Target, a bacterial ribonuclease inhibitor: MSDKPVIEIDGARFRTLNGFYDEIERALLGPGVRWGRNLDAFNDVLRGGFGITPAGGFVIRWRRSARSRERLGVGRGGQQLFDTLVEIIRVHGPGGEEAEDGVDLELL
Binder, the starting minibinder: EEDWLFIVSNFLWRYRKRLRKEGKRLSPSEYSKEEIKGIIESFKKLLKHYGKDEGPYGYSFSELLTKEEVEEIIKEFEKEL

Co-folded model of the target and the binder:
């Protein structure tokens, strides 16, 4: 049994970047929390202790993540939006530059 | 349209990361001409919406950049076209 809190997000619940931000609000921040709704703000949330986000590490369990990769699509520069989001999460987990934040990612 | 919001946000995340880790700014030379065009177009769109960013999704970039810094990025990247 993992000691870390598990935060579930679901690729079936959103199709767009703004939808992803809504899912983050639901799963990590809680109602009434104002935040910047940008990638820098998302990065800050992953450090923990923001809104209802657990301090001291947690697991992001991304259900139906293949749907997220398909639905979020590719931005104008050819960037896979999904890959960028995963890259940001992995900064705060194993092998990342801020691995001490203790964020694990499960892509299901 | 969310595409320009992603381009701005992706650029800023990488820009601020570069400054934090290396003390250097991202340079237009690191991008293709097409990427430069996309970046310029996206920041010009941000500039038109600056201070008016309470759309249905509530996005905000004012804590990341001043209006003057947005203008500087546009000018710098236009020099490379």
């Amino acid at each position: 049994m993992s000691d870390k809190p598990v935060i579930e997000i679901d690729g079936a619940r959103f199709r767009t970047l703004n939808g992803f931000y809504d899912e983050i609000e639901r799963a990590l921040l809680g109602p009434g929390v104002r935040w910047g709704r940008n990638l820098d703000a998302f990065n800050d949330v992953l450090r923990g202790g923001f809104g209802i986000t657990p301090a001291g590490g947690f697991v992001i369990r991304w259900r139906r993540s293949a749907r997220s990769r398909e639905r979020l699509g590719v931005g104008r520069g050819g960037q896979q939006l999904f890959d960028t989001l995963v890259e940001i999460i992995r900064v705060h987990g194993p092998g990342g530059e801020e691995a001490e934040d203790g964020v694990d990612l499960e892509l299901l | 349209e969310e595409d320009w919001l992603f381009i701005v946000s992706n650029f800023l995340w990488r820009y601020r990361k570069r400054l934090r880790k290396e003390g250097k700014r991202l340079s237009p030379s690191e991008y293709s001409k097409e990427e430069i065009k996309g970046i310029i177009e996206s920041f010009k769109k941000l500039l038109k919406h600056y201070g008016k960013d309470e759309g249905p999704y509530g996005y905000s970039f004012s804590e990341l950049l001043t209006k003057e810094e947005v203008e500087e990025i546009i000018k710098e990247f236009e020099k490379e076209l």

Both chains are numbered from their first residue. Every structure here was modelled, and every outcome is a predicted change in binding; nothing was measured.

The site on the target mixed greasy and charged surface. Leu17, Leu39, Leu81, Ile88 and Val91 offered hydrophobic contact. Asp40, Glu87 and Glu97 supplied negative charge, while Arg34, Arg37 and Arg76 supplied positive charge.

The binder met it mostly with its first helix. There, Phe6 lay against the target's Leu17, Leu39, Leu81 and Thr84, and Trp13 covered Leu39, Asp40, Glu87, Ile88 and Val91. Binder residues Arg14, Arg16 and Lys17 formed salt bridges with the target's Glu87, Asp40 and Glu97. From the third helix, Phe61 rested on Asn38 and Leu64 on Asp40. Each round below tested one edit on the incumbent, the best design so far.

## Round 1: Y59W

Tyr59 sat on the binder's third helix, where it only grazed the target's Arg37. The edit swapped one aromatic side chain for a larger one.

The edited design was expected to be a stronger binder, and it became the incumbent. Trp59 now lay against the target's Arg34, Trp35 and Gly36. The likely reason is size: the broader ring system covered surface that tyrosine had left mostly untouched.

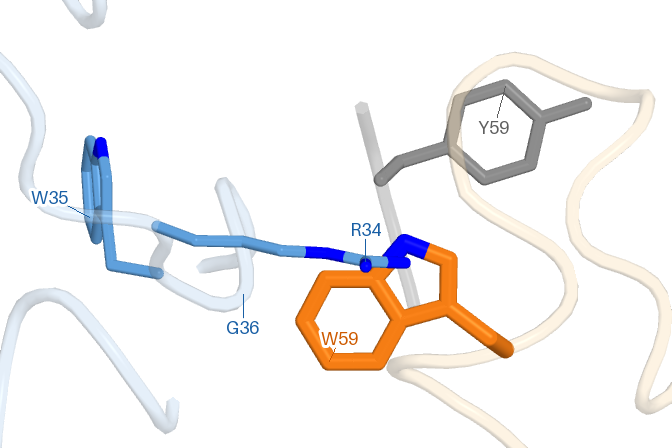
Y59W, with the old side chain in gray, the new one in orange and the target's Arg34, Trp35 and Gly36 in blue. Only one of the repeated predictions is pictured each time, with dashes for its possible hydrogen bonds; the description keeps to bonds found in a majority of the models.

## Round 2: W13R

Trp13, in the first helix, packed against the target's Leu39, Asp40, Asn43, Glu87, Ile88 and Val91, and its backbone hydrogen-bonded to Asp40. The edit put a long, charged side chain in its place.

A large predicted loss followed, so the incumbent stayed. The model gave no reliable placement for Arg13, so its new contacts can't be described. Arginine could in principle answer the nearby acids, but it probably couldn't replace the broad hydrophobic cover of tryptophan.

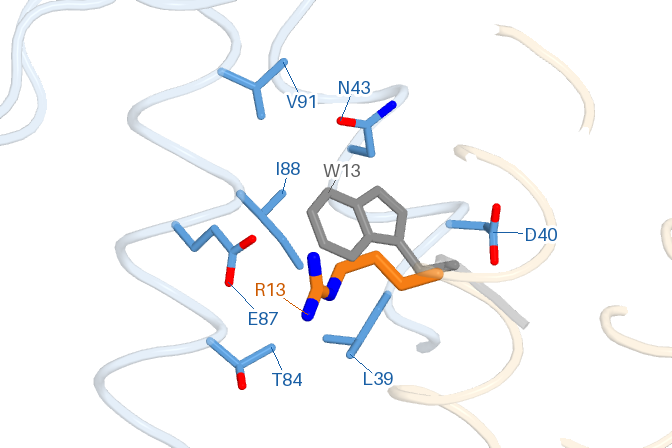
W13R laid onto the earlier design's pose, with the target's Leu39, Asp40, Asn43, Thr84, Glu87, Ile88 and Val91.

## Round 3: K17R

Lys17, one turn further along the first helix, made a salt bridge with the target's Glu97. The edit kept the positive charge but changed the group that carried it.

This was a predicted gain, and K17R joined Y59W in the incumbent. Arg17 bridged both Glu87 and Glu97, although Glu2 of the binder lost a hydrogen bond to the backbone of Asn18. Arginine's larger charged group may simply have served two acids better than lysine's.

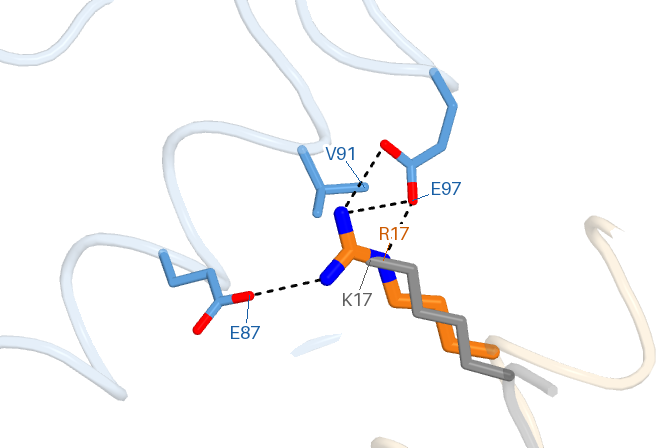
K17R beside the target's Glu87, Val91 and Glu97.

## Round 4: R20L

Arg20, also in the first helix, had a salt bridge with the target's Glu98 but sat close to Arg47, a like charge. The edit removed the charge and left a greasy side chain.

The variant was expected to be a weaker binder, and the incumbent stood. Leu20 found no lasting contact. Arg17 shifted its pairing from Glu87 to Glu98 and came near Arg47 itself. Losing the attraction to Glu98 probably cost more than easing the repulsion from Arg47 returned.

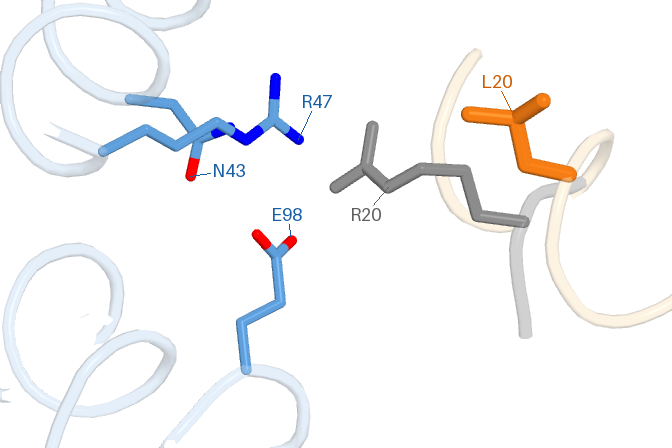
R20L near the target's Asn43, Arg47 and Glu98.

## Round 5: E35D

Glu35 was on the second helix, at the edge of the interface, with only a glancing contact to the target's Gly77. The edit shortened the side chain and kept its negative charge.

The prediction was a large loss, and the incumbent was kept. Asp35 made the same slight contact with Gly77, so the contacts don't explain the result.

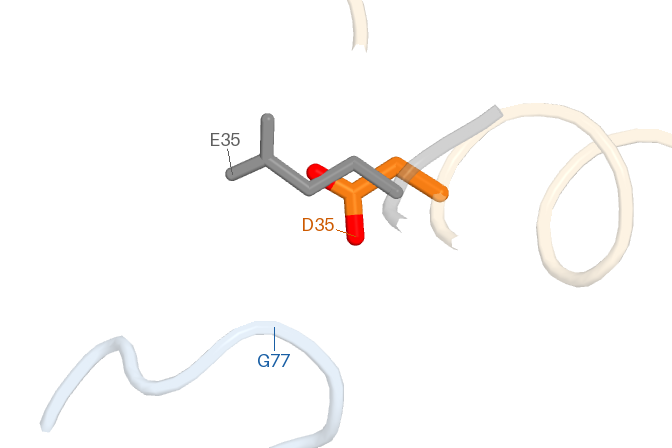
E35D beside the target's Gly77.

## Round 6: F6L

Phe6, near the start of the first helix, packed on the target's Leu17, Leu39, Gln79, Leu81 and Thr84. The edit replaced its ring with a smaller hydrophobic side chain.

Binding was predicted to weaken, and Phe6 stayed in the incumbent. Leu6 kept only Leu81. Arg16 gained packing on Asp40, while Trp13 lost its contact with Val91. Leucine was probably too small to span the patch that phenylalanine had covered.

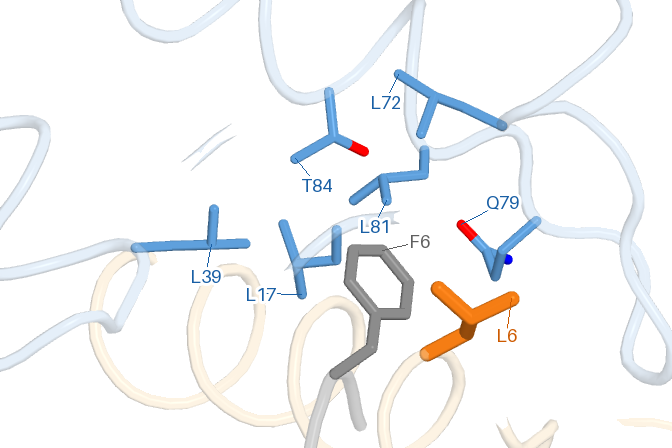
F6L among the target's Leu17, Leu39, Leu72, Gln79, Leu81 and Thr84.

## Round 7: R20T

This edit returned to Arg20, with its salt bridge to the target's Glu98 and its uneasy closeness to Arg47. Threonine is short and uncharged, but still polar.

The result was a large predicted loss, and Arg20 remained. Thr20 held no steady contact, and Arg17 lost its salt bridge with Glu87. As with leucine here, the missing positive charge is the plainest explanation.

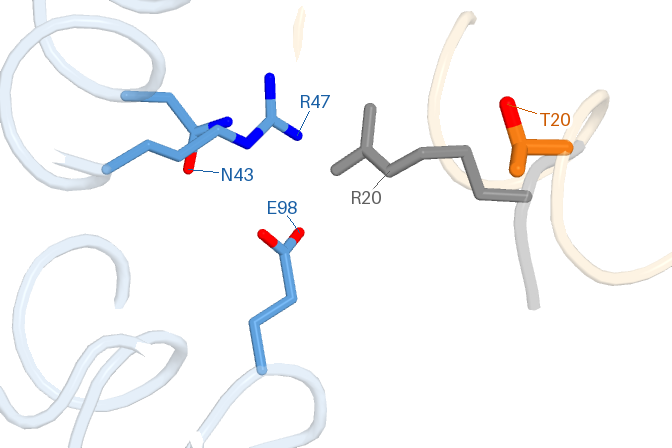
R20T near the target's Asn43, Arg47 and Glu98.

## Round 8: S9F

Ser9, in the first helix, packed on the target's Leu39 and its side chain hydrogen-bonded to that residue's backbone. The edit brought in a large aromatic ring.

It was expected to be a far weaker binder, and the incumbent was unchanged. Phe9 had no dependable modelled position. The ring may have been too bulky for a place that suited serine, and it couldn't make serine's hydrogen bond.

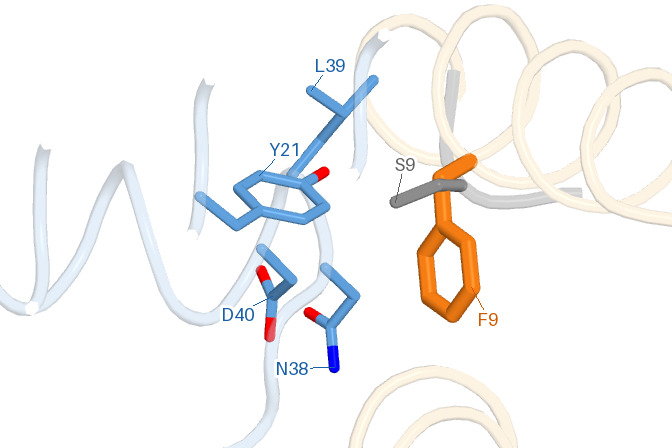
S9F near the target's Tyr21, Asn38, Leu39 and Asp40.

## Round 9: E35F

Back on the second helix, Glu35 still had just its light touch on the target's Gly77. This time the edit removed the charge and added an aromatic ring.

Another large predicted loss left Glu35 in place. Phe35 couldn't be placed with confidence, and so slight an original contact doesn't explain the size of the drop.

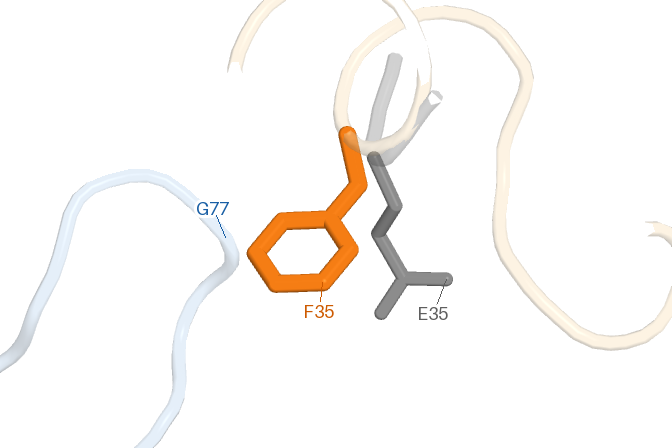
E35F laid onto the earlier design's pose, beside the target's Gly77.

## Round 10: L12M

Leu12, next to Trp13 in the first helix, just brushed the target's Asp40. The edit exchanged a branched hydrophobic side chain for a straight, flexible one.

The design was expected to bind more strongly, and L12M was carried forward with Y59W and K17R. Met12 itself touched Asp40 no more than leucine had, but Arg16 gained packing on that residue. The benefit may have been indirect, through a small adjustment of the helix.

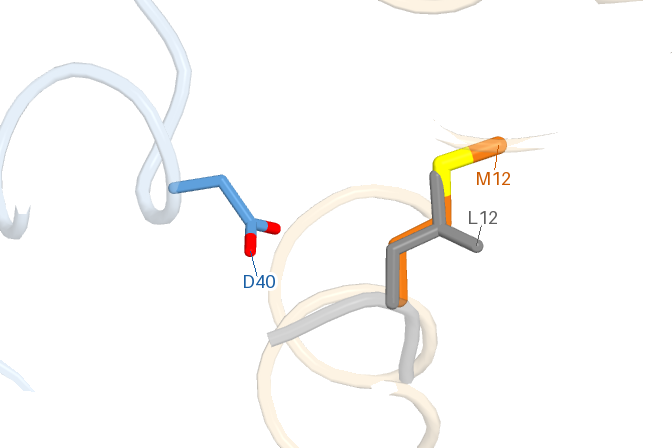
L12M beside the target's Asp40.

## Round 11: M12H

The new Met12 had only its faint contact with the target's Asp40. The edit introduced a polar aromatic ring beside that acid.

A large predicted loss came back, and Met12 stayed. Yet His12 both hydrogen-bonded to Asp40 and packed on it. Its polarity may have suited the position poorly, but the listed contacts alone would have suggested the opposite result.

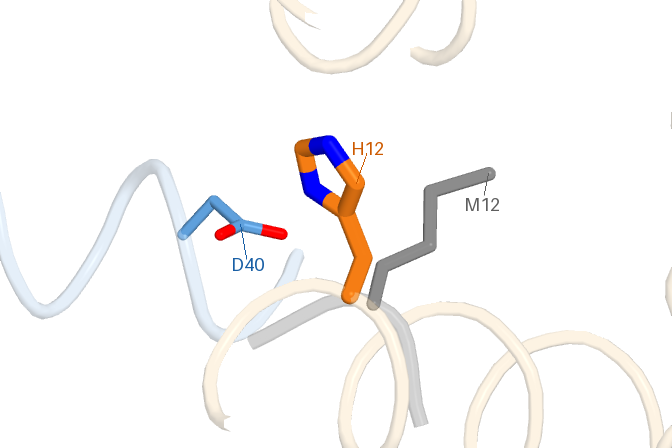
M12H beside the target's Asp40.

## Round 12: F6L

The earlier edit at Phe6 was tried again, now with Met12 in the background. Phe6 was packing on the target's Leu17, Leu39, Leu81 and Thr84.

The variant was expected to be much weaker, so phenylalanine was kept again. Leu6 retained only Leu17. Ser9 lost its hydrogen bond to the backbone of Leu39, and Trp13 lost both its backbone hydrogen bond to Asp40 and its packing on Val91. Asn10 gained a hydrogen bond to Thr84, and Leu64 gained packing on Asn38. Lost hydrophobic bulk again seems the likeliest cause.

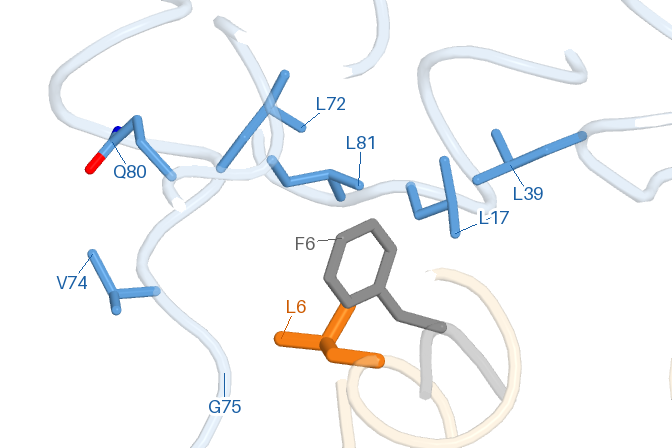
F6L in the later incumbent, with the target's Leu17, Leu39, Leu72, Val74, Gly75, Gln80 and Leu81.

## Round 13: R14W

Arg14, in the first helix, hydrogen-bonded to the target's Thr84 and formed a salt bridge with Glu87. The edit traded its charge for a large aromatic surface.

The predicted loss was large, and Arg14 stayed. Trp14 packed on Glu87, but Trp13 gave up its own contacts with Glu87 and Val91, and Ser9 its packing on Leu39. Phe6 gained Gly75. An uncharged ring probably made a poor partner for an acid.

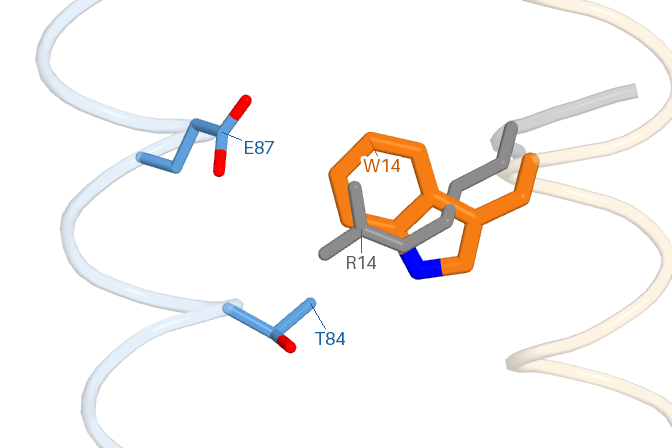
R14W beside the target's Thr84 and Glu87.

## Round 14: Y57Q

Tyr57 sat in the loop before the third helix, in light contact with the target's Asn18 and Arg37. The edit replaced the ring with a smaller polar side chain.

No real change in binding was predicted, and the incumbent was retained. Gln57 had no steady contact, while the neighbouring Pro56 picked up packing on Arg37. Tyr57 had probably contributed little to begin with.

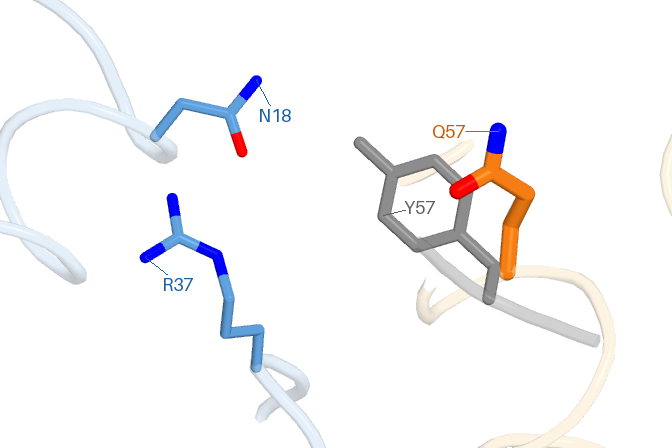
Y57Q near the target's Asn18 and Arg37.

## Round 15: M12F

Met12, still just touching the target's Asp40, was edited once more, this time to a bulkier hydrophobic residue.

The prediction was level with the incumbent, which kept Met12. Phe12 made the same faint contact. Pro56 gained packing on Arg37, and Lys21 lost its salt bridge with Glu97. The position seems to accept a hydrophobic ring, though it earned nothing extra.

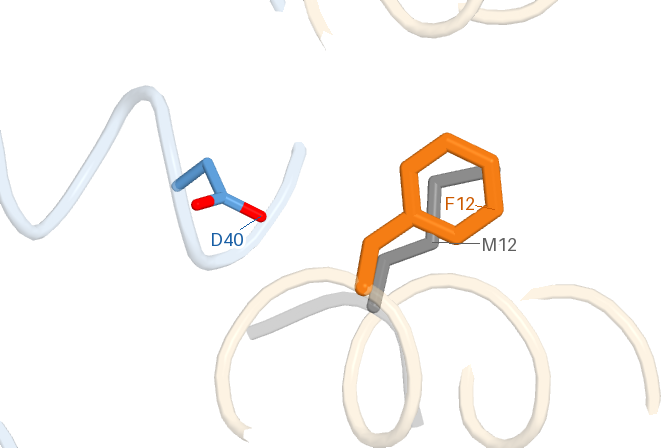
M12F beside the target's Asp40.

## Round 16: D3E

Asp3, near the start of the first helix, lightly touched the target's Gly75 and Arg76. The edit lengthened the side chain and kept its charge.

Predicted binding was essentially unchanged, so Asp3 remained. Glu3 packed on Arg76, formed a salt bridge with it and hydrogen-bonded to its backbone. The extra length probably helped it reach, but why these contacts brought no predicted gain is unclear.

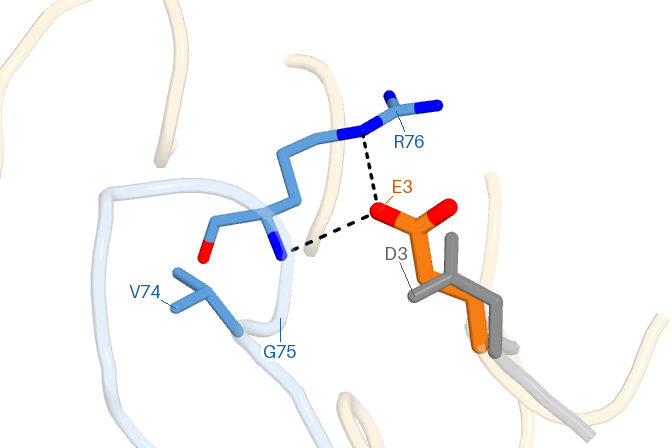
D3E near the target's Val74, Gly75 and Arg76.

## Round 17: N10M

Asn10, in the first helix, had slight contact with the target's Leu39 and Thr84. The edit put in a longer, hydrophobic side chain.

It was expected to be a weaker binder, and the incumbent held. Met10 packed on Gln79, Leu81 and Thr84, and Arg20 gained a salt bridge with Asp40. But Phe6 lost Leu17, and Ser9 lost both its packing and its hydrogen bond at Leu39. The larger side chain may have disturbed neighbours that mattered more.

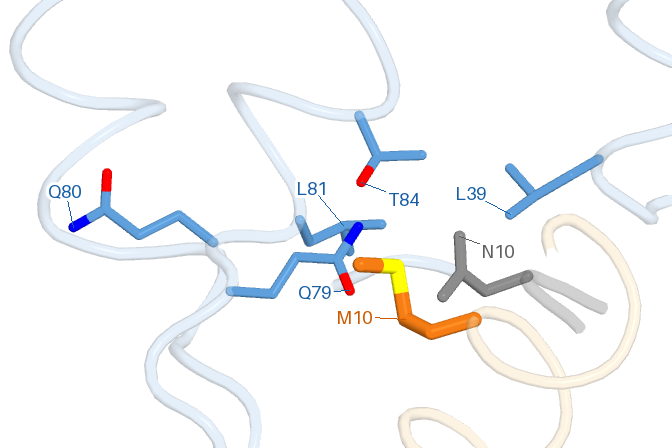
N10M among the target's Leu39, Gln79, Gln80, Leu81 and Thr84.

## Where the design ended

The best design carried Y59W, K17R and L12M, and was predicted to bind far more strongly than the start.

Final binder: EEDWLFIVSNFMWRYRRRLRKEGKRLSPSEYSKEEIKGIIESFKKLLKHYGKDEGPYGWSFSELLTKEEVEEIIKEFEKEL

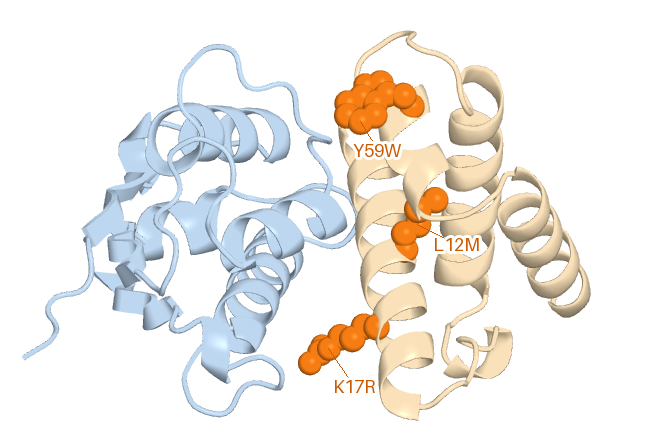
The whole final complex, with the target in pale blue, the binder in pale orange and the side chains changed from the start, Met12, Arg17 and Trp59, as orange spheres.

## What this target wants from a binder

The predictions favor a first helix that combines aromatic bulk with positive charge. Position 6 wants phenylalanine: leucine was predicted to be worse in both backgrounds. Position 13 wants tryptophan over the target's Leu39, Ile88 and Val91, and arginine was no substitute.

Arginine is favored at positions 14, 17 and 20, facing the target's Glu87, Glu97 and Glu98. Lysine was the weaker choice at 17, and neither uncharged replacement served at 20.

Between these anchors, the side chains need to fit. Serine at 9 and asparagine at 10 were predicted to do better than the larger residues tried. Position 12 favors methionine over leucine, tolerates phenylalanine and disfavors histidine, for reasons the contacts don't settle.

On the third helix, tryptophan at 59 is favored against Arg34, Trp35 and Gly36. Glutamate at 35 is worth keeping, though its importance is unexplained. Positions 3 and 57 looked more forgiving of the single edit each received.

Glu2, Arg16, Lys21, Ser60, Phe61 and Leu64 also touch the target in the final model, but they were never edited, so their worth is only inferred.

The main things to avoid are giving up aromatic cover at 6 or 13, removing positive charge opposite the acids, and crowding 9 or 10. New contacts are also no guarantee: H12, E3 and M10 all gained some without any predicted improvement in binding.